Target, an Aspergillus ricin B lectin domain-containing protein: MPIPTDGIYFRLLNYQSRNVLVANKGIGESKLTDFNSDDPHYDNQIFELIPRGDGTFYIQSVYVPSSGTKGRIFSISGAVGISFLNTGADSTRFTFEEGSGYLAGWYRLVTPACNLVLTDKSGYGPWNYTANGEKYDDQYFQFQTNYREVTKSAET

Starting minibinder, 91 residues: METALEEDYRYYLNDKELKQLKKAIKKAAKSGKVSKKYQLVKLSSGKYHVKLKIVKDDDGKLAVEIIISKDKKFKPGSAILFAYEISDINL

Backbone model:
Amino acid sequence: MPIPTDGIYFRLLNYQSRNVLVANKGIGESKLTDFNSDDPHYDNQIFELIPRGDGTFYIQSVYVPSSGTKGRIFSISGAVGISFLNTGADSTRFTFEEGSGYLAGWYRLVTPACNLVLTDKSGYGPWNYTANGEKYDDQYFQFQTNYREVTKSAET
Amino acid sequence: METALEEDYRYYLNDKELKQLKKAIKKAAKSGKVSKKYQLVKLSSGKYHVKLKIVKDDDGKLAVEIIISKDKKFKPGSAILFAYEISDINL
């Protein structure tokens, strides 16, 4: 799947674990969802790329919290691992590095300013490694765009 | 309407501690200058440990980075990072 840079919504599927990144849990869990989620905010697993003009992107959640006007921005940092922030920083600016061979179409999600890459660490969940270290299959994600349309708010 | 900080921190802090956190943010942001390092926030219950620093976000606006953990040494696997523009906090 090519990088969805034209305002296309996507999920981030991990190659090894088959889990997807979920925004509202911020720490501790990526998981695979079947579109039949019990989570009333299943759009927490849907993201949009926001270009920063310097070749980097924010990975912004399409879920808008009740207290805000925009989705949180995905962050990886050495201080805590992963988070979702309400404003942008070095830890929120990503580039994407495509794999080779069987990993063609799968991407490492890298914060160049922090020298970190996102991983879905076995037995632990979402985490990070140094980006210039050894490359493992649990660092590769696919932009998954074949999902149902997400409703950002419900009318009652 | 509660702000994002209030929504996020209700899972961790009682009302007294949230007021203590807001007071610490206001004090740290008073100079308009970024912090060189995280500063501990004194909280009444001792259940969670919080530290913060004032930063400039990617748009050049004043923001606060806040780390919360049950671990007083803030080991990375035990900690959560939050960040908010100061103008978006109801201080």
């Amino acid at each position: 799947m090519p990088i969805p840079t034209d305002g296309i919504y996507f999920r981030l599927l991990n190659y090894q674990s088959r889990n997807v990144l979920v925004a509202n849990k911020g720490i501790g869990e990526s998981k695979l969802t079947d579109f039949n989620s019990d989570d009333p905010h299943y759009d927490n697993q849907i993201f949009e790329l926001i270009p920063r003009g310097d070749g980097t992107f924010y990975i912004q959640s399409v879920y808008v919290p009740s207290s805000g006007t925009k989705g949180r921005i995905f962050s990886i940092s050495g201080a805590v691992g992963i988070s979702f922030l309400n404003t942008g920083a070095d830890s929120t600016r990503f580039t994407f590095e495509e794999g080779s061979g069987y990993l063609a179409g799968w991407y490492r999600l890298v914060t160049p300013a922090c020298n970190l890459v996102l991983t879905d660490k076995s037995g632990y969940g979402p985490w990070n490694y140094t980006a210039n270290g050894e490359k493992y299959d649990d660092q590769y994600f696919q932009f998954q765009t074949n999902y149902r349309e997400v409703t950002k708010s419900a009318e009652t | 309407m509660e702000t994002a900080l209030e929504e996020d921190y209700r899972y961790y802090l009682n009302d007294k501690e949230l007021k203590q956190l807001k007071k610490a943010i206001k004090k740290a942001a008073k100079s308009g200058k970024v912090s060189k390092k995280y500063q501990l926030v004194k909280l009444s219950s001792g259940k969670y440990h919080v530290k913060l620093k004032i930063v400039k976000d990617d748009d050049g606006k004043l923001a606060v980075e806040i780390i919360i953990s049950k671990d007083k040494k803030f080991k990375p696997g035990s900690a959560i990072l939050f960040a908010y523009e100061i103008s978006d906090i109801n201080l």

The site centres on the target's hydrophobic strand residues V80 and L85, bordered by polar loops bearing S67, R72, N86, T87 and R93. The binder meets it with its first helix, strands and loops. Every structure and binding outcome described here is a computational prediction rather than a measurement. Each design is compared with the baseline, the best design so far.

## Design 1

What follows from the binder edits D58G, in a loop, and Y84W, in strand 3?

Predicted affinity falls sharply. D58 forms a salt bridge with target R93 and hydrogen bonds with target Y58, G88 and A89; glycine keeps only the backbone bond to G88. W84 rests against target N86 as tyrosine does, so the stripped loop is the likelier cause.

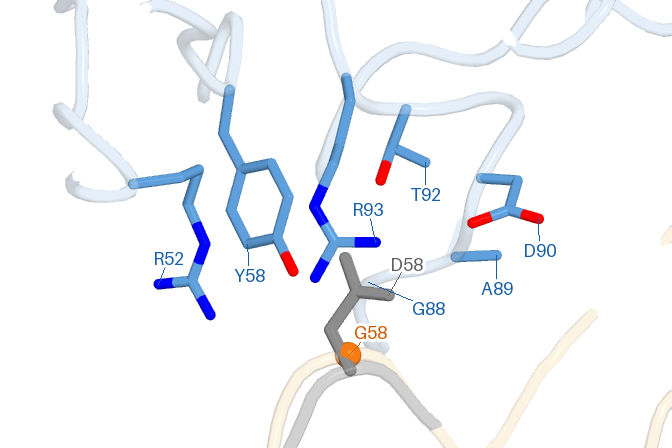
D58G near target Y58, G88 and R93, with the old side chain gray, the new orange and target residues blue. Here and below, any dashes link polar atoms that lie close in one sampled model; a bond that most other predictions lack is treated as absent in the text.

## Design 2

How does the binder fare with E7G in helix 1 and F82Y in strand 3?

It ranks lower. Glycine gives up E7's hydrogen bonds to target S67 and may loosen the helix. Y82 gains packing against target I27 and G28 and a hydrogen bond to I27's backbone, apparently too little to compensate.

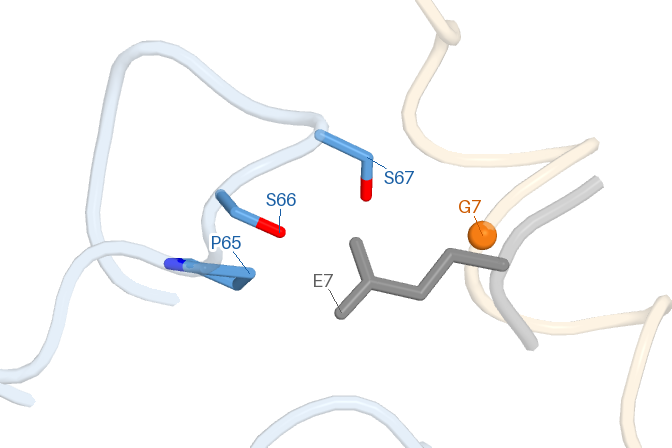
E7G beside target P65, S66 and S67.

## Design 3

What do K37E, in a loop, and D57N, in strand 1, do together?

They are expected to enhance affinity, and both enter the baseline. Position 37 makes no lasting target contact, and N57 hydrogen-bonds to and lies against target T87 just as aspartate does. The contacts leave the gain unexplained.

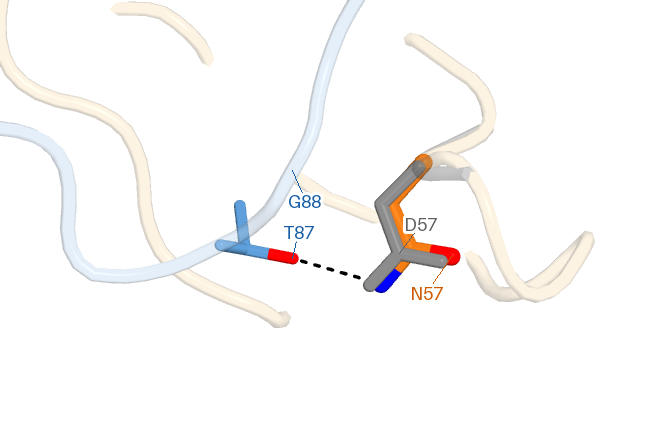
D57N beside target T87 and G88.

## Design 4

What happens when strand 3 takes L81V and A83V?

The design ranks far lower. The shorter V81 still touches target V80 but loses target L85 and the hydrogen bond from its backbone to target S83. V83 keeps alanine's contacts and adds target T87. Valine may lack reach at 81 or branch awkwardly at 83.

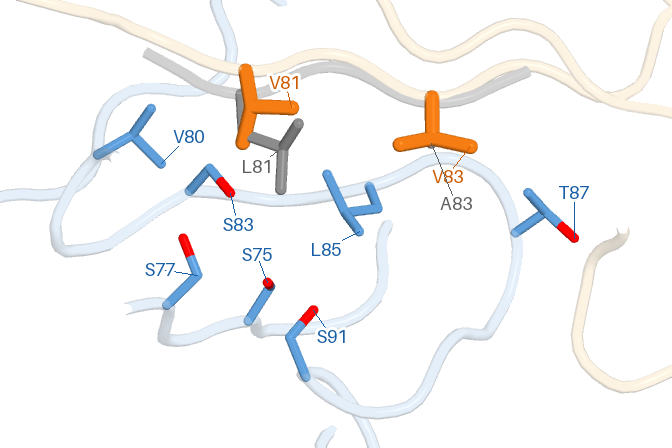
L81V and A83V near target V80, S83, L85 and T87.

## Design 5

How do D58N and the strand 3 edit I80L affect the ranking?

The pair ranks lower. Asparagine preserves the hydrogen bonds at 58 but, being neutral, loses the salt bridge to target R93. Position 80 only grazes the target either way, which suggests that the charge matters.

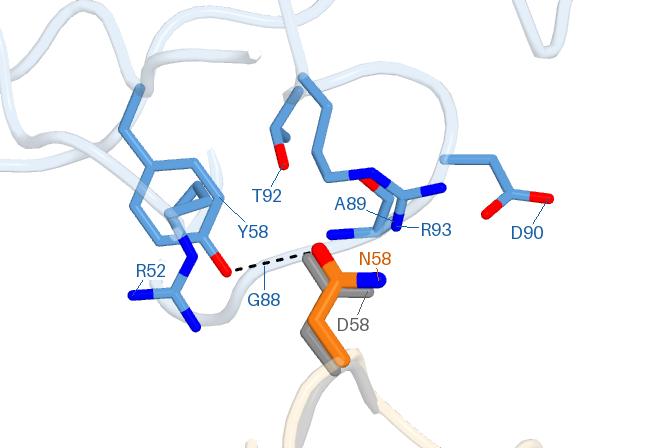
D58N near target Y58, A89 and R93.

## Design 6

What is the effect of two glutamines, E7Q and D58Q?

Predicted affinity falls steeply. The binder cannot be placed reliably, so its new contacts are unknown. The edits may disturb both E7's hydrogen bonds to target S66 and S67 and D58's pairing with target R93.

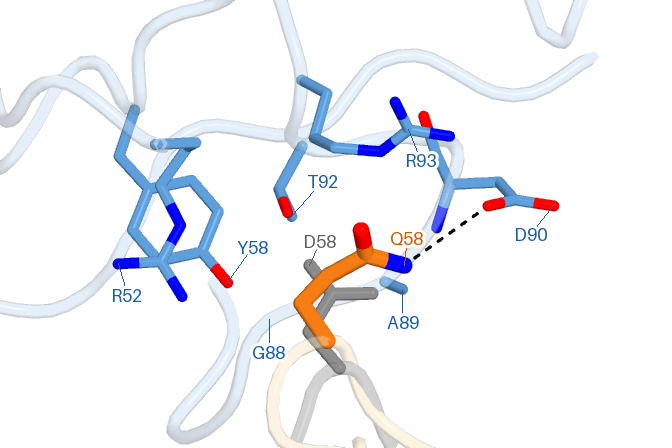
D58Q with target R52, Y58 and R93.

## Design 7

Where do N57D and L81Q leave the binder?

It ranks below the baseline. Restoring aspartate at 57 keeps the contacts with target T87. Q81 still lies against target V80 and L85 but trades its backbone hydrogen bond to target S83 for a bond to target S77. Either edit could be responsible.

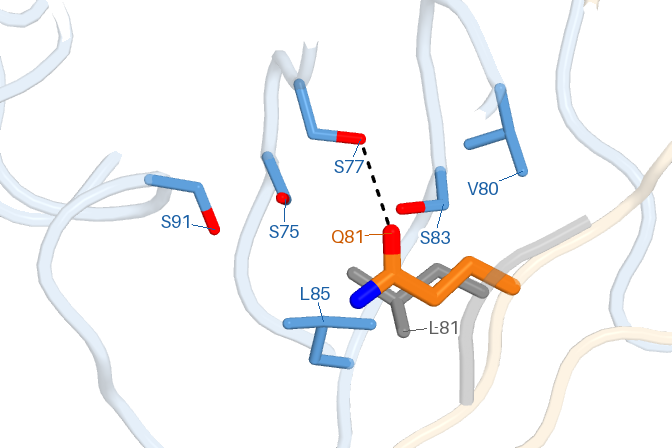
L81Q near target S77, V80, S83 and L85.

## Design 8

What comes of pairing D8E, in helix 1, with L81R?

The pair is expected to reduce affinity. E8 retains the salt bridge to target R72 and adds a hydrogen bond to target N86. R81 keeps leucine's contacts and bonds to target S75 and S91. However, binder P76 loses target A79 and W127, so accommodating the longer side chains may shift the binder.

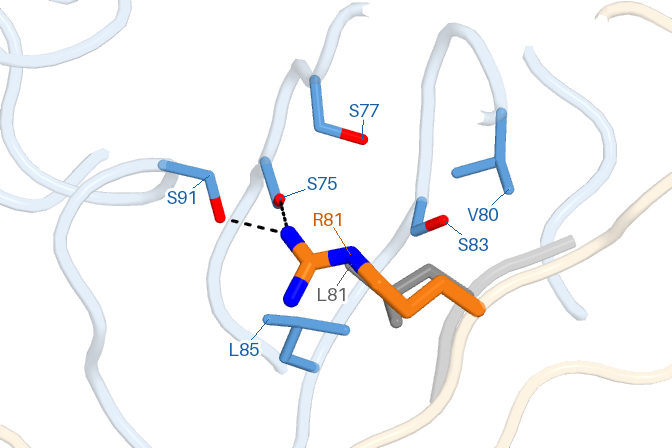
L81R among target S75, V80, L85 and S91.

## Design 9

How does the loop edit E2L perform alongside L81P?

Predicted affinity falls. Position 2 only brushes target S67, before and after. P81 touches target V80 and S83 but loses target L85 and the backbone bond to S83, plausibly because proline lacks an amide hydrogen and suits strands poorly. Elsewhere, binder D8 and Y12 gain target I27, while binder P76 loses target W127.

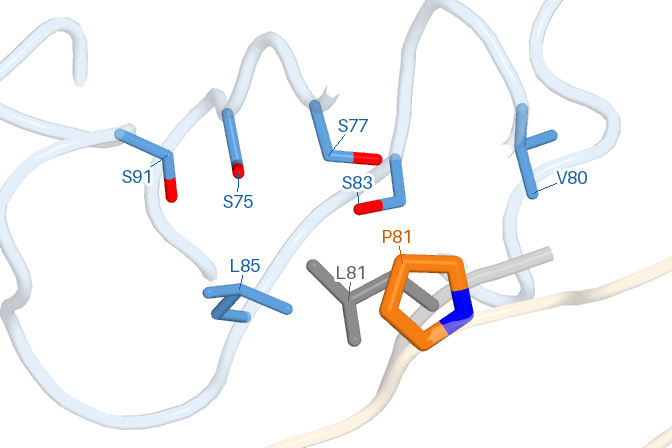
L81P near target V80, S83 and L85.

## Design 10

What do the aromatic edits D58W and I80F bring?

They are expected to reduce affinity greatly, and no dependable bound arrangement emerges. Tryptophan cannot replace D58's salt bridge to target R93 and may crowd the loop, though F80 could also contribute.

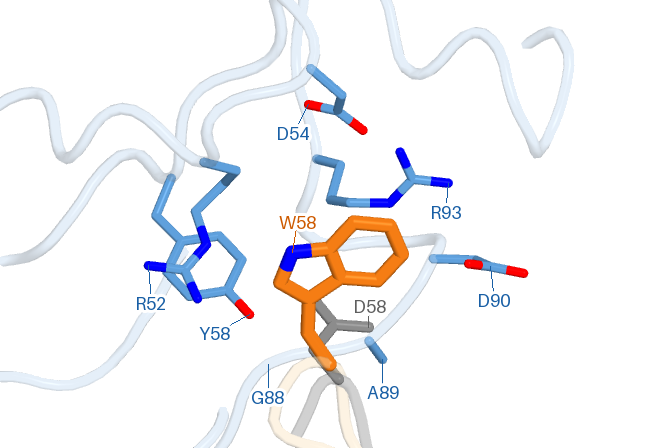
D58W with target Y58, D90 and R93.

## Design 11

How does strand 3 respond to I80N and L81E?

The ranking is about the same. N80 gains contact with target I27. E81 swaps the backbone bond to target S83 for a hydrogen bond to target S77 and still touches target V80 and L85. Gains and losses may cancel, and the baseline stays.

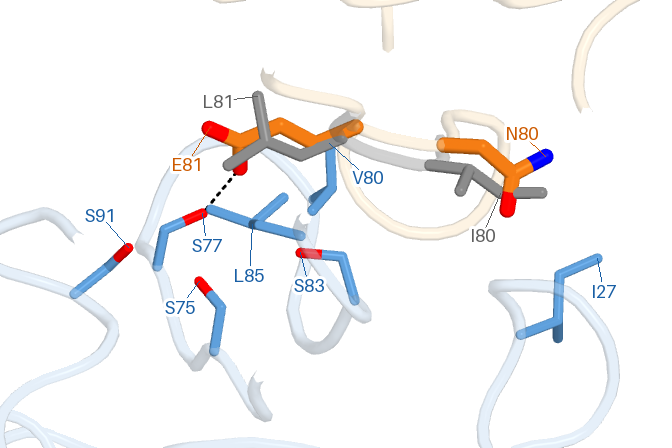
I80N and L81E near target I27, S77, V80 and L85.

## Design 12

What happens when E2L joins the helix 1 edit A4H?

The design ranks lower. L2 stays peripheral, while H4 packs against and hydrogen-bonds to target S67 and N86, which alanine scarcely reaches. These added contacts do not account for the decline.

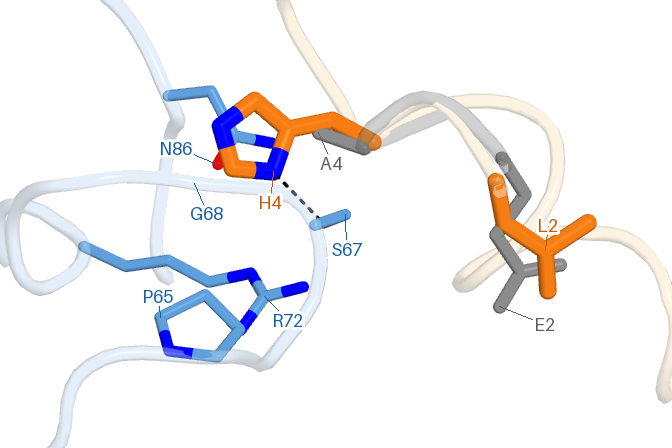
A4H and E2L near target S67 and N86.

## Design 13

What results from Y9M in helix 1 and P76K in a loop?

Predicted affinity rises, and both edits are carried forward. K76 keeps proline's contacts with target A79, V80 and W127, adds target G78 and G81, and hydrogen-bonds to target N128. Binder I80 also gains target E29. Lysine's long stem and polar tip plausibly suit this mixed surface, although M9, with no steady contact, could help indirectly.

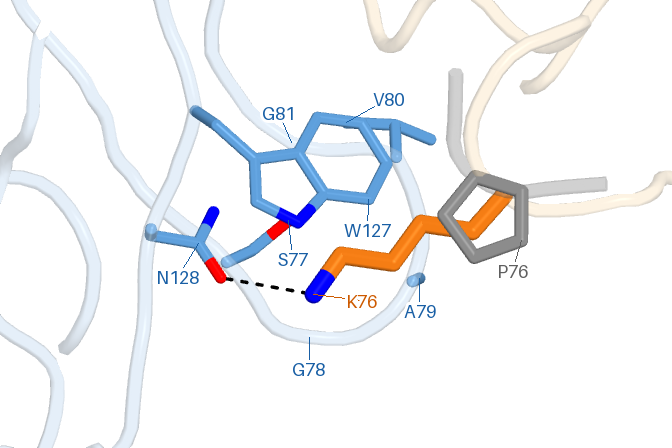
P76K near target G78, V80, W127 and N128.

## Design 14

How does L81Q fare when paired with A4D?

Predicted affinity holds about level, and neither edit is kept. D4 hydrogen-bonds to target S67, N86 and the backbone of G68. Q81 bonds to target S77 while staying against target V80 and L85. The new bonds may only repay the cost of taking polar groups out of water.

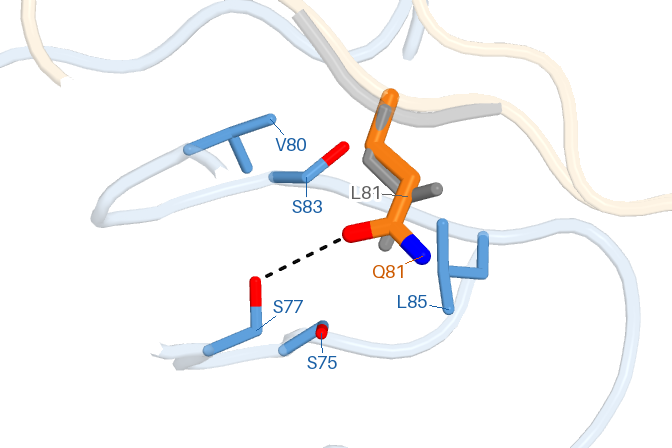
L81Q beside target S77, V80 and L85.

## Design 15

What do the loop edit T3E and the strand edit I80M do?

They leave the ranking essentially unchanged, and the baseline stands. Position 3 skims target S67 either way. M80 loses isoleucine's contacts with target G28 and E29, while binder M1 gains target S67, suggesting that these contacts are minor or offset each other.

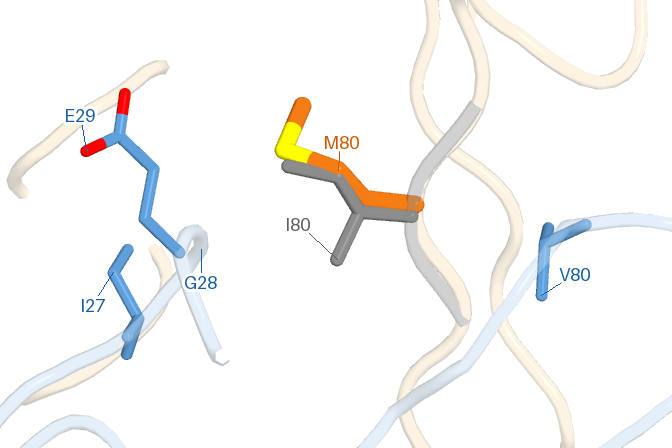
I80M near target G28, E29 and V80.

## Design 16

What is the effect of two methionines, L81M and A83M?

They are expected to enhance affinity, and both join the baseline. M81 maintains the packing against target V80 and L85. M83 keeps alanine's contact with target L85 and backbone bond to target N86, and extends to target T87 and A89. Flexible, unbranched side chains may fit here better than the valines of design 4, though neither methionine is tested alone.

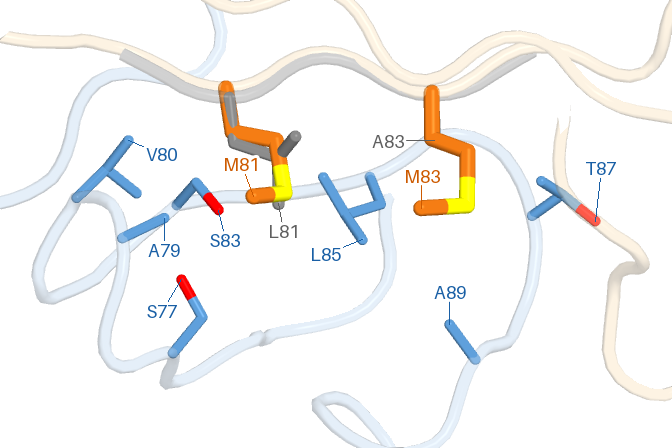
L81M and A83M near target V80, L85, T87 and A89.

## What the predictions favor

Design 16 is the best overall and ranks far higher than the start, carrying Y9M, K37E, D57N, P76K, L81M and A83M.

Its sequence: METALEEDMRYYLNDKELKQLKKAIKKAAKSGKVSKEYQLVKLSSGKYHVKLKIVKNDDGKLAVEIIISKDKKFKKGSAIMFMYEISDINL

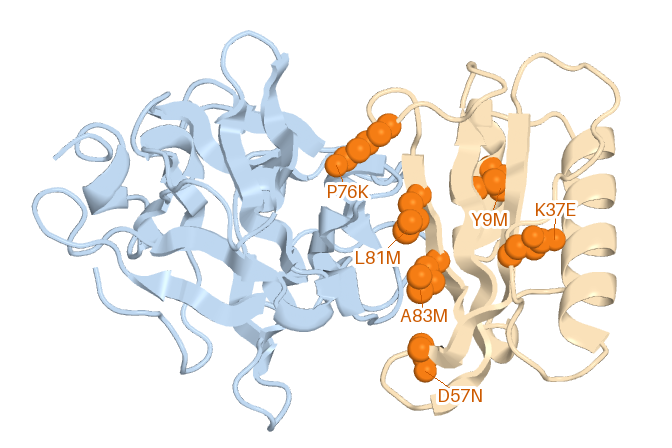
The whole final complex, with the target pale blue, the binder pale orange and side chains that differ from the start as orange spheres.

Because the edits come in pairs, preferences at single positions are inferences. At the centre, the predictions favor a binder strand that covers target V80 and L85 and makes a backbone bond to target N86, with flexible hydrophobic side chains at binder positions 81 and 83. Glutamine or glutamate at 81 can be tolerated in some combinations, whereas designs with proline or arginine there, or valine at both positions, rank lower.

Around that centre, the favored binder keeps D58 against target R93 and Y58, E7 against target S66 and S67, and acidic residues at 8 and 59 facing target R72 and R52. It also places N57 by target T87 and K76 by target W127 and N128.

Above all, the predictions argue against replacing binder D58, since every design that does so ranks lower, as do those replacing E7. They also give no reason to pursue extra hydrogen bonds at binder positions 4 and 81, where the designs that add them show no gain in predicted affinity.